A lysine, with its long hydrocarbon stem and positively charged tip, sits on a loop at the site considered here. It belongs to the target, a DUF6265 domain-containing protein from an unclassified Sphingomonas.

Target sequence: MPLAATGSDDNTGLPEWLAGRWCGADGPQGQTCETWQQAAGGTMLGTSQTVKDGKTVAFEFLRITLEGGIAVYLPQPGGNPPVPFRAVAGKEGVTFVNAAHDYPQRIQYRRVSDMLTAEISLADGSKAMRWTFNRVH

Starting minibinder, 66 residues: MIDKLRKFIVEKDGITQILYVYSNDPVDNVMLMISIYKDGEVVKKKPYSVKEAKEKGYIVKEVPEQ

Folding the sequences together gives this model.
């Protein structure tokens, strides 16, 4: 018997505001879109895909899952095994940290209306790189 | 507050990389994700500021978008 979820999903602690399709500007390196499904079963599934000249040139499988009530970000660039980043308390959006990873050590998502910002850095915020996306309807 | 798209040409050991990044930082502080080659293959990517890349022996030039 597969164990079904209880009578309701417990998604408490997941960044449910992240759900949707988010695309950056089209440019010479292509256009990157991130898509996040609605939370279900303590997990949010996502993808990142960069398309240039009609071809996919990069992709990632993504998920955020609850482990002991803590959100854990699990990126899989190119489908490779993930390195987990655990949620920490923060002022804006959601921040995930793995200080033992080479780079990045910190990944932050922030949303303002239909604008999503993704930032990666070292744990102390140095060596930051940032991307801005608009929600696609 | 929106970072602008900037183009960099990075060269070392006869290998040229064209990198696009969003940043409003002064050029020396711009972070680049530079591919490291061994025997013609990318073995890893490393985050270097433009200043650090130059210290590591890369020739780095910002090219205007036209």
């Amino acid at each position: 018997m597969p164990l079904a979820a209880t009578g309701s999903d417990d998604n408490t602690g997941l960044p449910e505001w992240l759900a949707g399709r988010w695309c950056g500007a089209d440019g010479p390196q292509g256009q990157t879109c991130e898509t996040w499904q609605q939370a279900a079963g303590g997990t949010m599934l996502g993808t990142s895909q960069t398309v240039k000249d009609g071809k996919t040139v990069a992709f990632e499988f993504l998920r955020i899952t609850l482990e002991g009530g803590i959100a854990v970000y699990l990126p899989q660039p190119g489908g490779n095994p993930p390195v987990p980043f655990r949620a920490v308390a923060g002022k804006e959006g959601v921040t995930f940290v793995n200080a033992a990873h080479d780079y990045p050590q910190r990944i932050q998502y922030r949303r303002v209306s239909d604008m999503l910002t993704a930032e990666i850095s070292l744990a102390d915020g140095s060596k930051a790189m940032r991307w801005t996306f608009n929600r696609v309807h | 507050m929106i970072d602008k798209l900037r183009k960099f040409i990075v060269e070392k050991d006869g290998i040229t990389q064209i990198l696009y990044v969003y940043s409003n930082d002064p050029v020396d502080n711009v972070m680049l994700m530079i591919s490291i080659y061994k025997d013609g293959e990318v073995v890893k990517k490393k985050p270097y500021s433009v200043k650090e890349a130059k210290e590591k022996g890369y020739i780095v030039k910002e090219v205007p978008e036209q």

All structures and effects described here come from computation, not from experiment. Each candidate is made from, and compared with, the best design so far, called the incumbent. Substitutions always refer to the binder.

## Candidate 1

What does S49L, on the binder's fourth strand, do to the starting design?

The modelled interface improves, and this candidate becomes the incumbent. The start cannot be placed reliably on the target, whereas the new Leu49 rests against the target's Lys127. Leucine probably offers the lysine's stem a nonpolar surface that serine lacks.

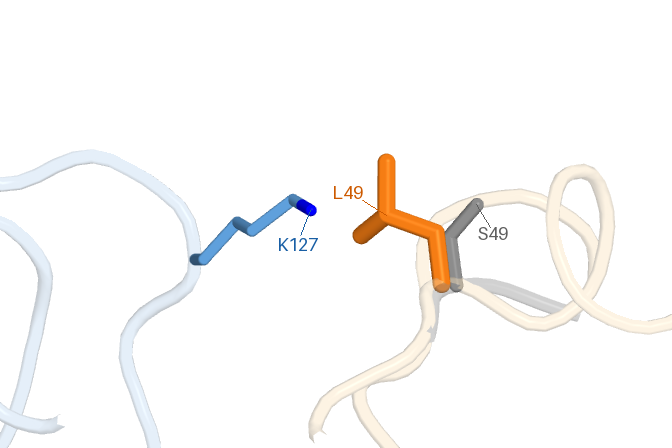
S49L beside the target's Lys127, with the old side chain gray, the new one orange and the target residue blue. Only one of the repeated predictions is pictured each time, with dashes for its possible hydrogen bonds; only those that persist from model to model count as bonds in the text.

## Candidate 2

Does K51S, in the binder's helix, make a difference?

Predicted affinity increases, and Ser51 is carried forward. Neither side chain keeps a contact with the target, so direct interactions do not explain the gain.

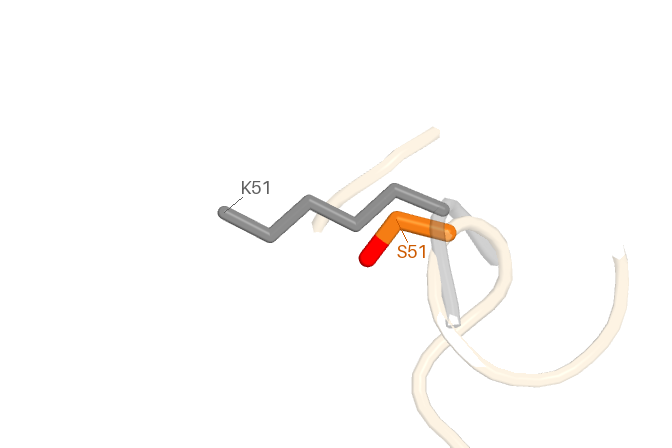
K51S, with no target residue near enough to draw.

## Candidate 3

How does M31Q fare on the third strand?

It is predicted to destabilize the complex severely and is dropped. Met31 lies against the target's Tyr103, Lys127 and Met129, but with glutamine the binder has no dependable placement. A polar amide at this reach may suit those largely nonpolar surfaces poorly.

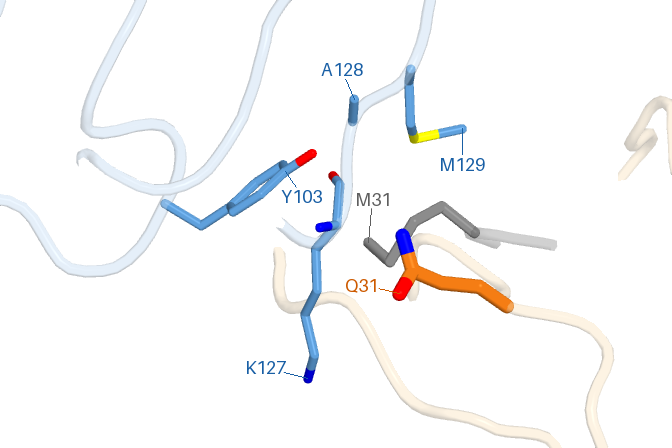
M31Q with the target's Tyr103, Lys127, Ala128 and Met129.

## Candidate 4

What follows when V50I adds a carbon to a helix side chain?

The candidate is predicted to bind more weakly, so Val50 stays. Neither residue engages the target consistently, which leaves the loss unexplained.

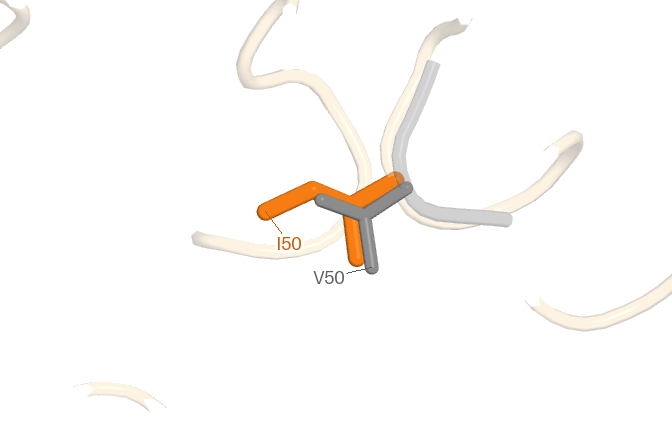
V50I, with no target residue within drawing range.

## Candidate 5

On the first strand, what is the effect of L5M?

The modelled interface deteriorates, and Leu5 is retained. Both side chains meet the target's Pro28, and the binder's Asp25 even gains a salt bridge to the target's Arg130. The contacts give no clear cause, though flexible methionine may be costlier to hold against the proline ring.

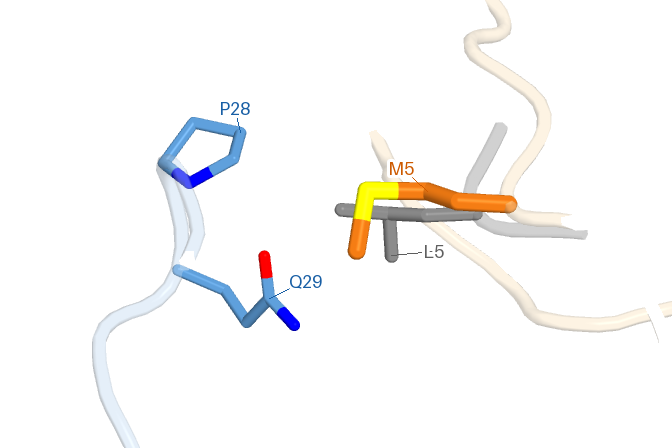
L5M near the target's Pro28 and Gln29.

## Candidate 6

Y20I trades a ring for a branched side chain on the second strand; with what result?

Predicted affinity decreases sharply, and the incumbent stands. Tyr20 leans on Pro28 and Gln29 in a target loop, while the isoleucine variant finds no convincing position. The broad ring plausibly covers this loop in a way that isoleucine cannot.

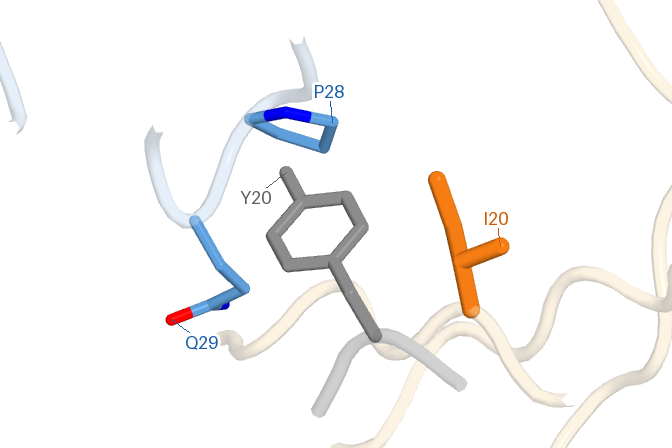
Y20I beside the target's Pro28 and Gln29.

## Candidate 7

Back on the third strand, what does M31T bring?

The modelled interface improves greatly, making this the incumbent. Thr31 gives up methionine's contact with the target's Tyr103 but keeps Lys127 and Met129, and the binder's Pro47 now settles against Lys127 too. Threonine is short and branches next to the backbone, a shape that favors strands and may let the partners sit closer. That could explain why it helps where glutamine, also polar but longer, does not.

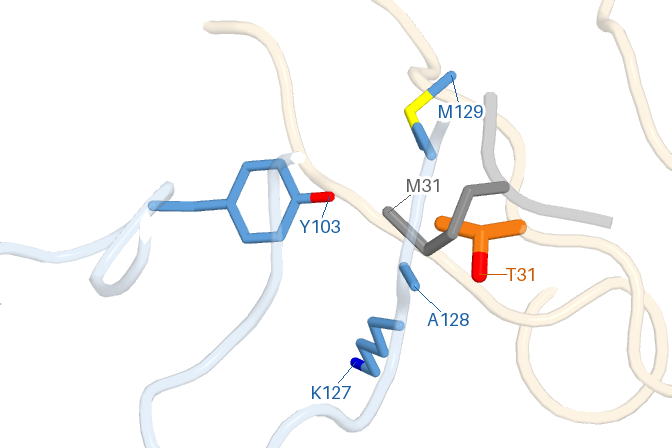
M31T with the target's Tyr103, Lys127, Ala128 and Met129.

## Candidate 8

What happens when E52D shortens an acidic side chain in the helix?

The substitution is predicted to destabilize the complex and is not kept. Glu52 forms a salt bridge with the target's Lys127, which Asp52 only grazes. The charge is the same, so reach appears to matter. A new contact between the binder's Ile2 and the target's Met115 does not make up the difference.

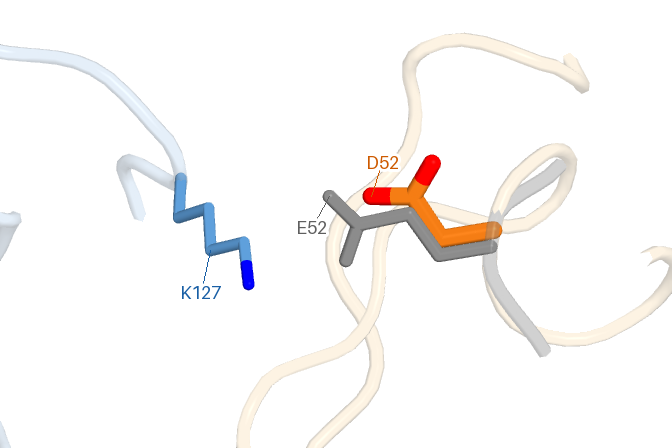
E52D beside the target's Lys127.

## Candidate 9

How does the complex respond to K44N, which removes a charge from the fourth strand?

Predicted affinity is essentially unchanged, and Lys44 remains. The lysine only brushes the target's Asp102 here, and asparagine makes no lasting contact, so there seems to be little to lose.

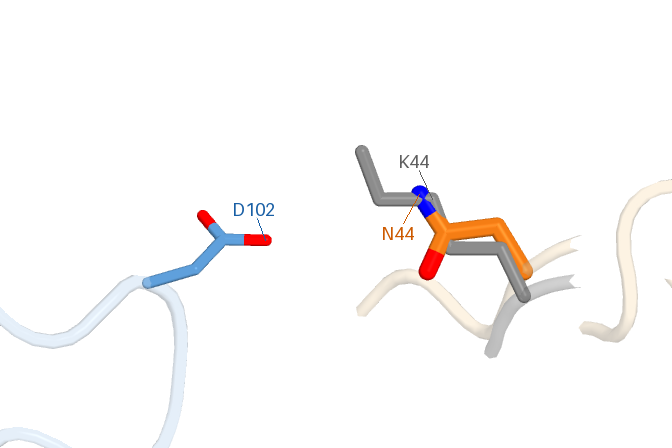
K44N near the target's Asp102.

## Candidate 10

D3E lengthens an acidic side chain in a binder loop; what comes of it?

Predicted affinity decreases, so Asp3 is kept. Both acids form a salt bridge with the target's Arg130, and glutamate also lies against it. The contacts therefore do not account for the loss, although a longer side chain may be harder to immobilize.

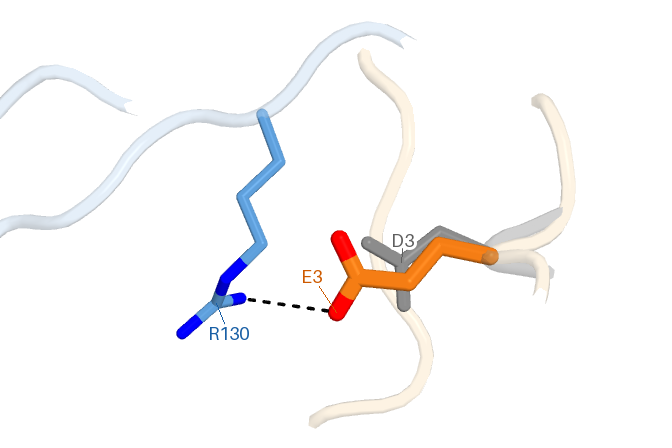
D3E beside the target's Arg130.

## Candidate 11

What does exchanging rings through Y22H do on the second strand?

The modelled interface deteriorates, and the incumbent keeps Tyr22. Tyrosine presses against the target's Trp131, whereas histidine only skims that residue and Arg130. The smaller, more polar ring probably covers the tryptophan less well.

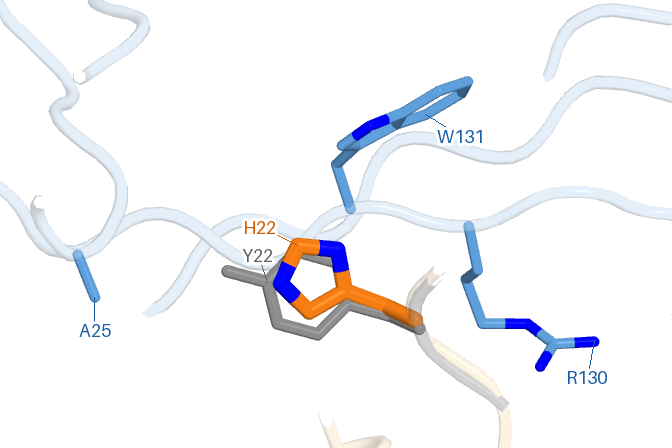
Y22H with the target's Ala25, Arg130 and Trp131.

## Candidate 12

How does D28E/L49T, altering a loop and the fourth strand, compare with the incumbent?

It is predicted to bind much more weakly and is set aside. Binder position 28 has no regular target partner with either acid, while Thr49 loses leucine's hold on the target's Lys127. That loss is a plausible contributor, but this pair alone cannot apportion the effect.

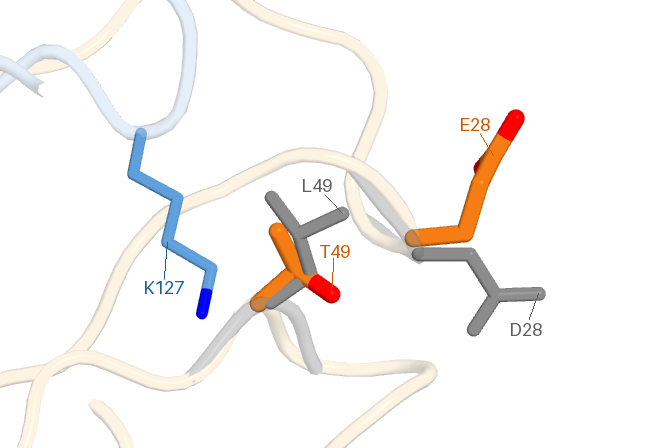
D28E/L49T, with the target's Lys127 drawn.

## Candidate 13

What is the outcome of K46E, a charge reversal on the fourth strand?

The modelled interface is about as good as before, and Lys46 stays. Lysine has no persistent target contact, and glutamate comes near the target's Asp102. The two negative charges might be expected to repel, but any penalty appears small.

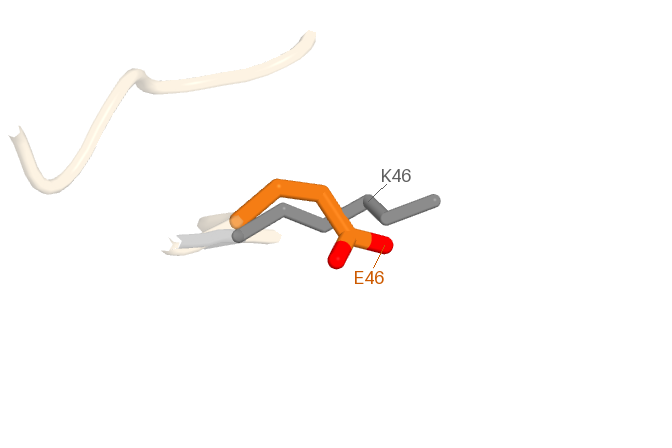
K46E, with no target residue close enough to show.

## Candidate 14

What does L49T do by itself?

Predicted affinity decreases, and Leu49 is retained. Leucine's packing against the target's Lys127 dwindles to a glancing touch, consistent with a need for more nonpolar surface than threonine or serine supplies. The loss is smaller than with D28E/L49T, suggesting that D28E adds harm in that pairing.

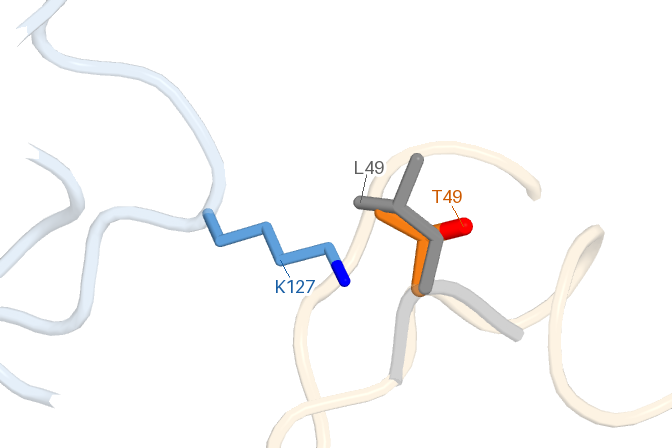
L49T beside the target's Lys127.

## Candidate 15

T31E/E52H puts an acid on the third strand and removes one from the helix; how does it fare?

The modelled interface deteriorates badly, and neither substitution is adopted. In the incumbent, Thr31 contacts the target's Lys127 and Met129, and Glu52 pairs with that lysine's charge. The variant cannot be positioned with confidence. A long, charged residue at 31, the missing acid at 52, or both could be responsible.

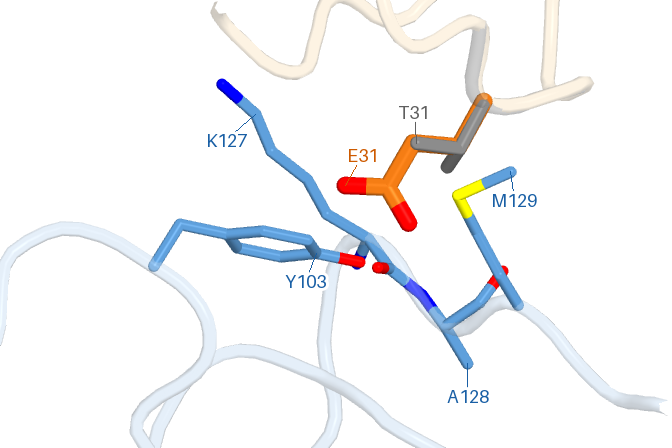
T31E laid onto the earlier design's pose, with the target's Tyr103, Lys127, Ala128 and Met129.

## Candidate 16

What results when M33F introduces a ring on the third strand?

It is predicted to destabilize the complex strongly, so Met33 stays. Methionine spans the target's Tyr103 and Met129, but phenylalanine keeps only Tyr103. A flexible chain can presumably adapt to both neighbors where a rigid ring cannot.

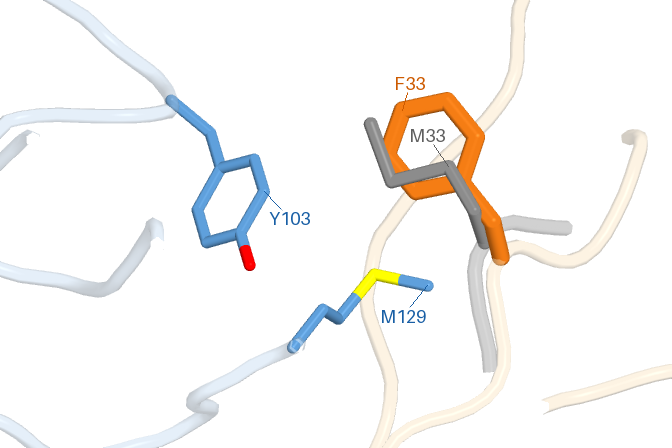
M33F with the target's Tyr103 and Met129.

## Candidate 17

What is the combined effect of I15E/E65V, on the second strand and the C-terminal loop?

The candidate is predicted to bind more tightly and becomes the incumbent. Position 15 makes no sustained target contact before or after, while Val65 gains a faint touch on the target's Pro28 that glutamate lacks. So small a change hardly explains the gain, and neither substitution can be credited separately.

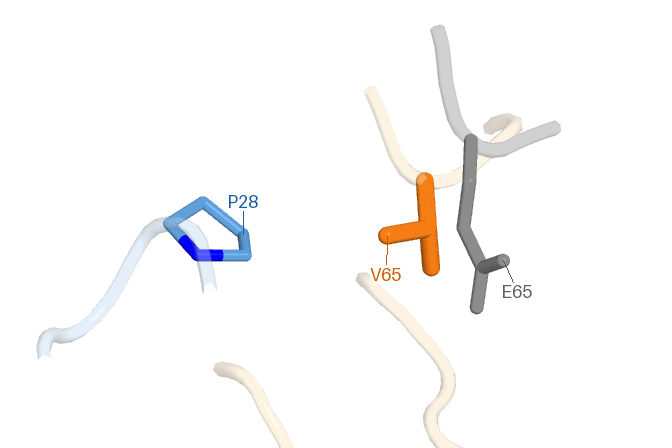
E65V near the target's Pro28.

## Candidate 18

How does E52L/V65I, in the helix and that same loop, affect the complex?

Predicted affinity decreases steeply, and the pair is rejected. The incumbent's Glu52 bridges to the target's Lys127 and its Val65 scarcely reaches the target's Pro28, whereas the variant has no reliable binding position. Losing the salt bridge is the likelier cause, given E52D, but the two substitutions are not separated.

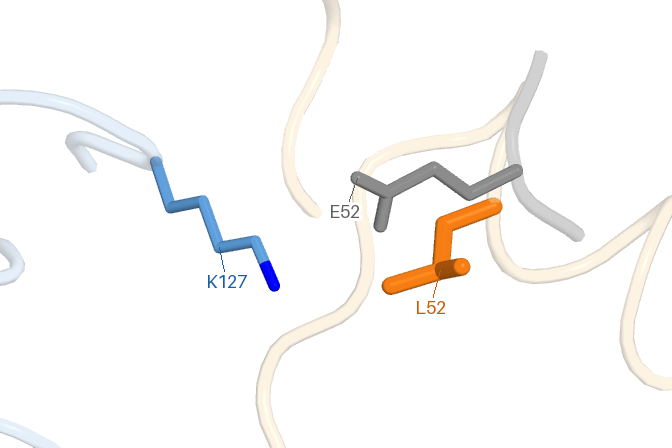
E52L beside the target's Lys127.

## Candidate 19

Does L19N, a polar replacement on the second strand, shift the prediction?

Predicted affinity holds roughly level, and Leu19 is kept. Neither residue has a stable target contact. The binder's Leu5 picks up packing against the target's Pro28 in this comparison, without evident benefit.

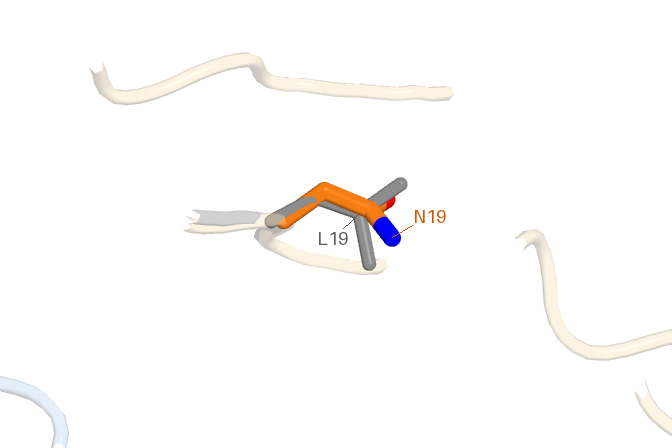
L19N, with no target residue near enough to appear.

## The best design and what the target favors

The best design is candidate 17, which carries I15E/M31T/S49L/K51S/E65V and is predicted to bind far more tightly than the start.

Its sequence: MIDKLRKFIVEKDGETQILYVYSNDPVDNVTLMISIYKDGEVVKKKPYLVSEAKEKGYIVKEVPVQ

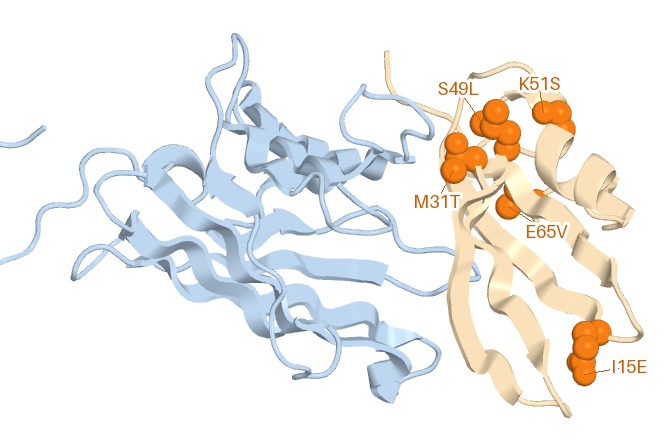
The whole final complex, with the target pale blue, the binder pale orange and the side chains that differ from the start as orange spheres.

The predictions favor a binder that satisfies both parts of the target's Lys127: Thr31, Pro47 and Leu49 pack around it, while Glu52 reaches its charge. Pro47 also makes a backbone hydrogen bond to that lysine and touches the target's Tyr103. Alongside, a flexible Met33 is preferred for joining the target's Tyr103 and Met129.

Elsewhere, the models favor tyrosines at binder positions 20 and 22, the first against the target's Pro28 and Gln29 and the second against its Trp131. They prefer aspartate at position 3, opposite the target's Arg130, and leucine over methionine at 5. In the final model, the binder's Ile2 also meets the target's Met115 and its Lys44 forms a salt bridge with the target's Asp102, although replacing that lysine in an earlier incumbent makes little difference.

The predictions argue against long polar side chains at 31, phenylalanine at 33, smaller replacements for either tyrosine, small polar residues at 49, and shortening or removing the acid at 52. Positions without target contacts, such as 50 and 51, can still move predicted affinity, so they should not be assumed neutral.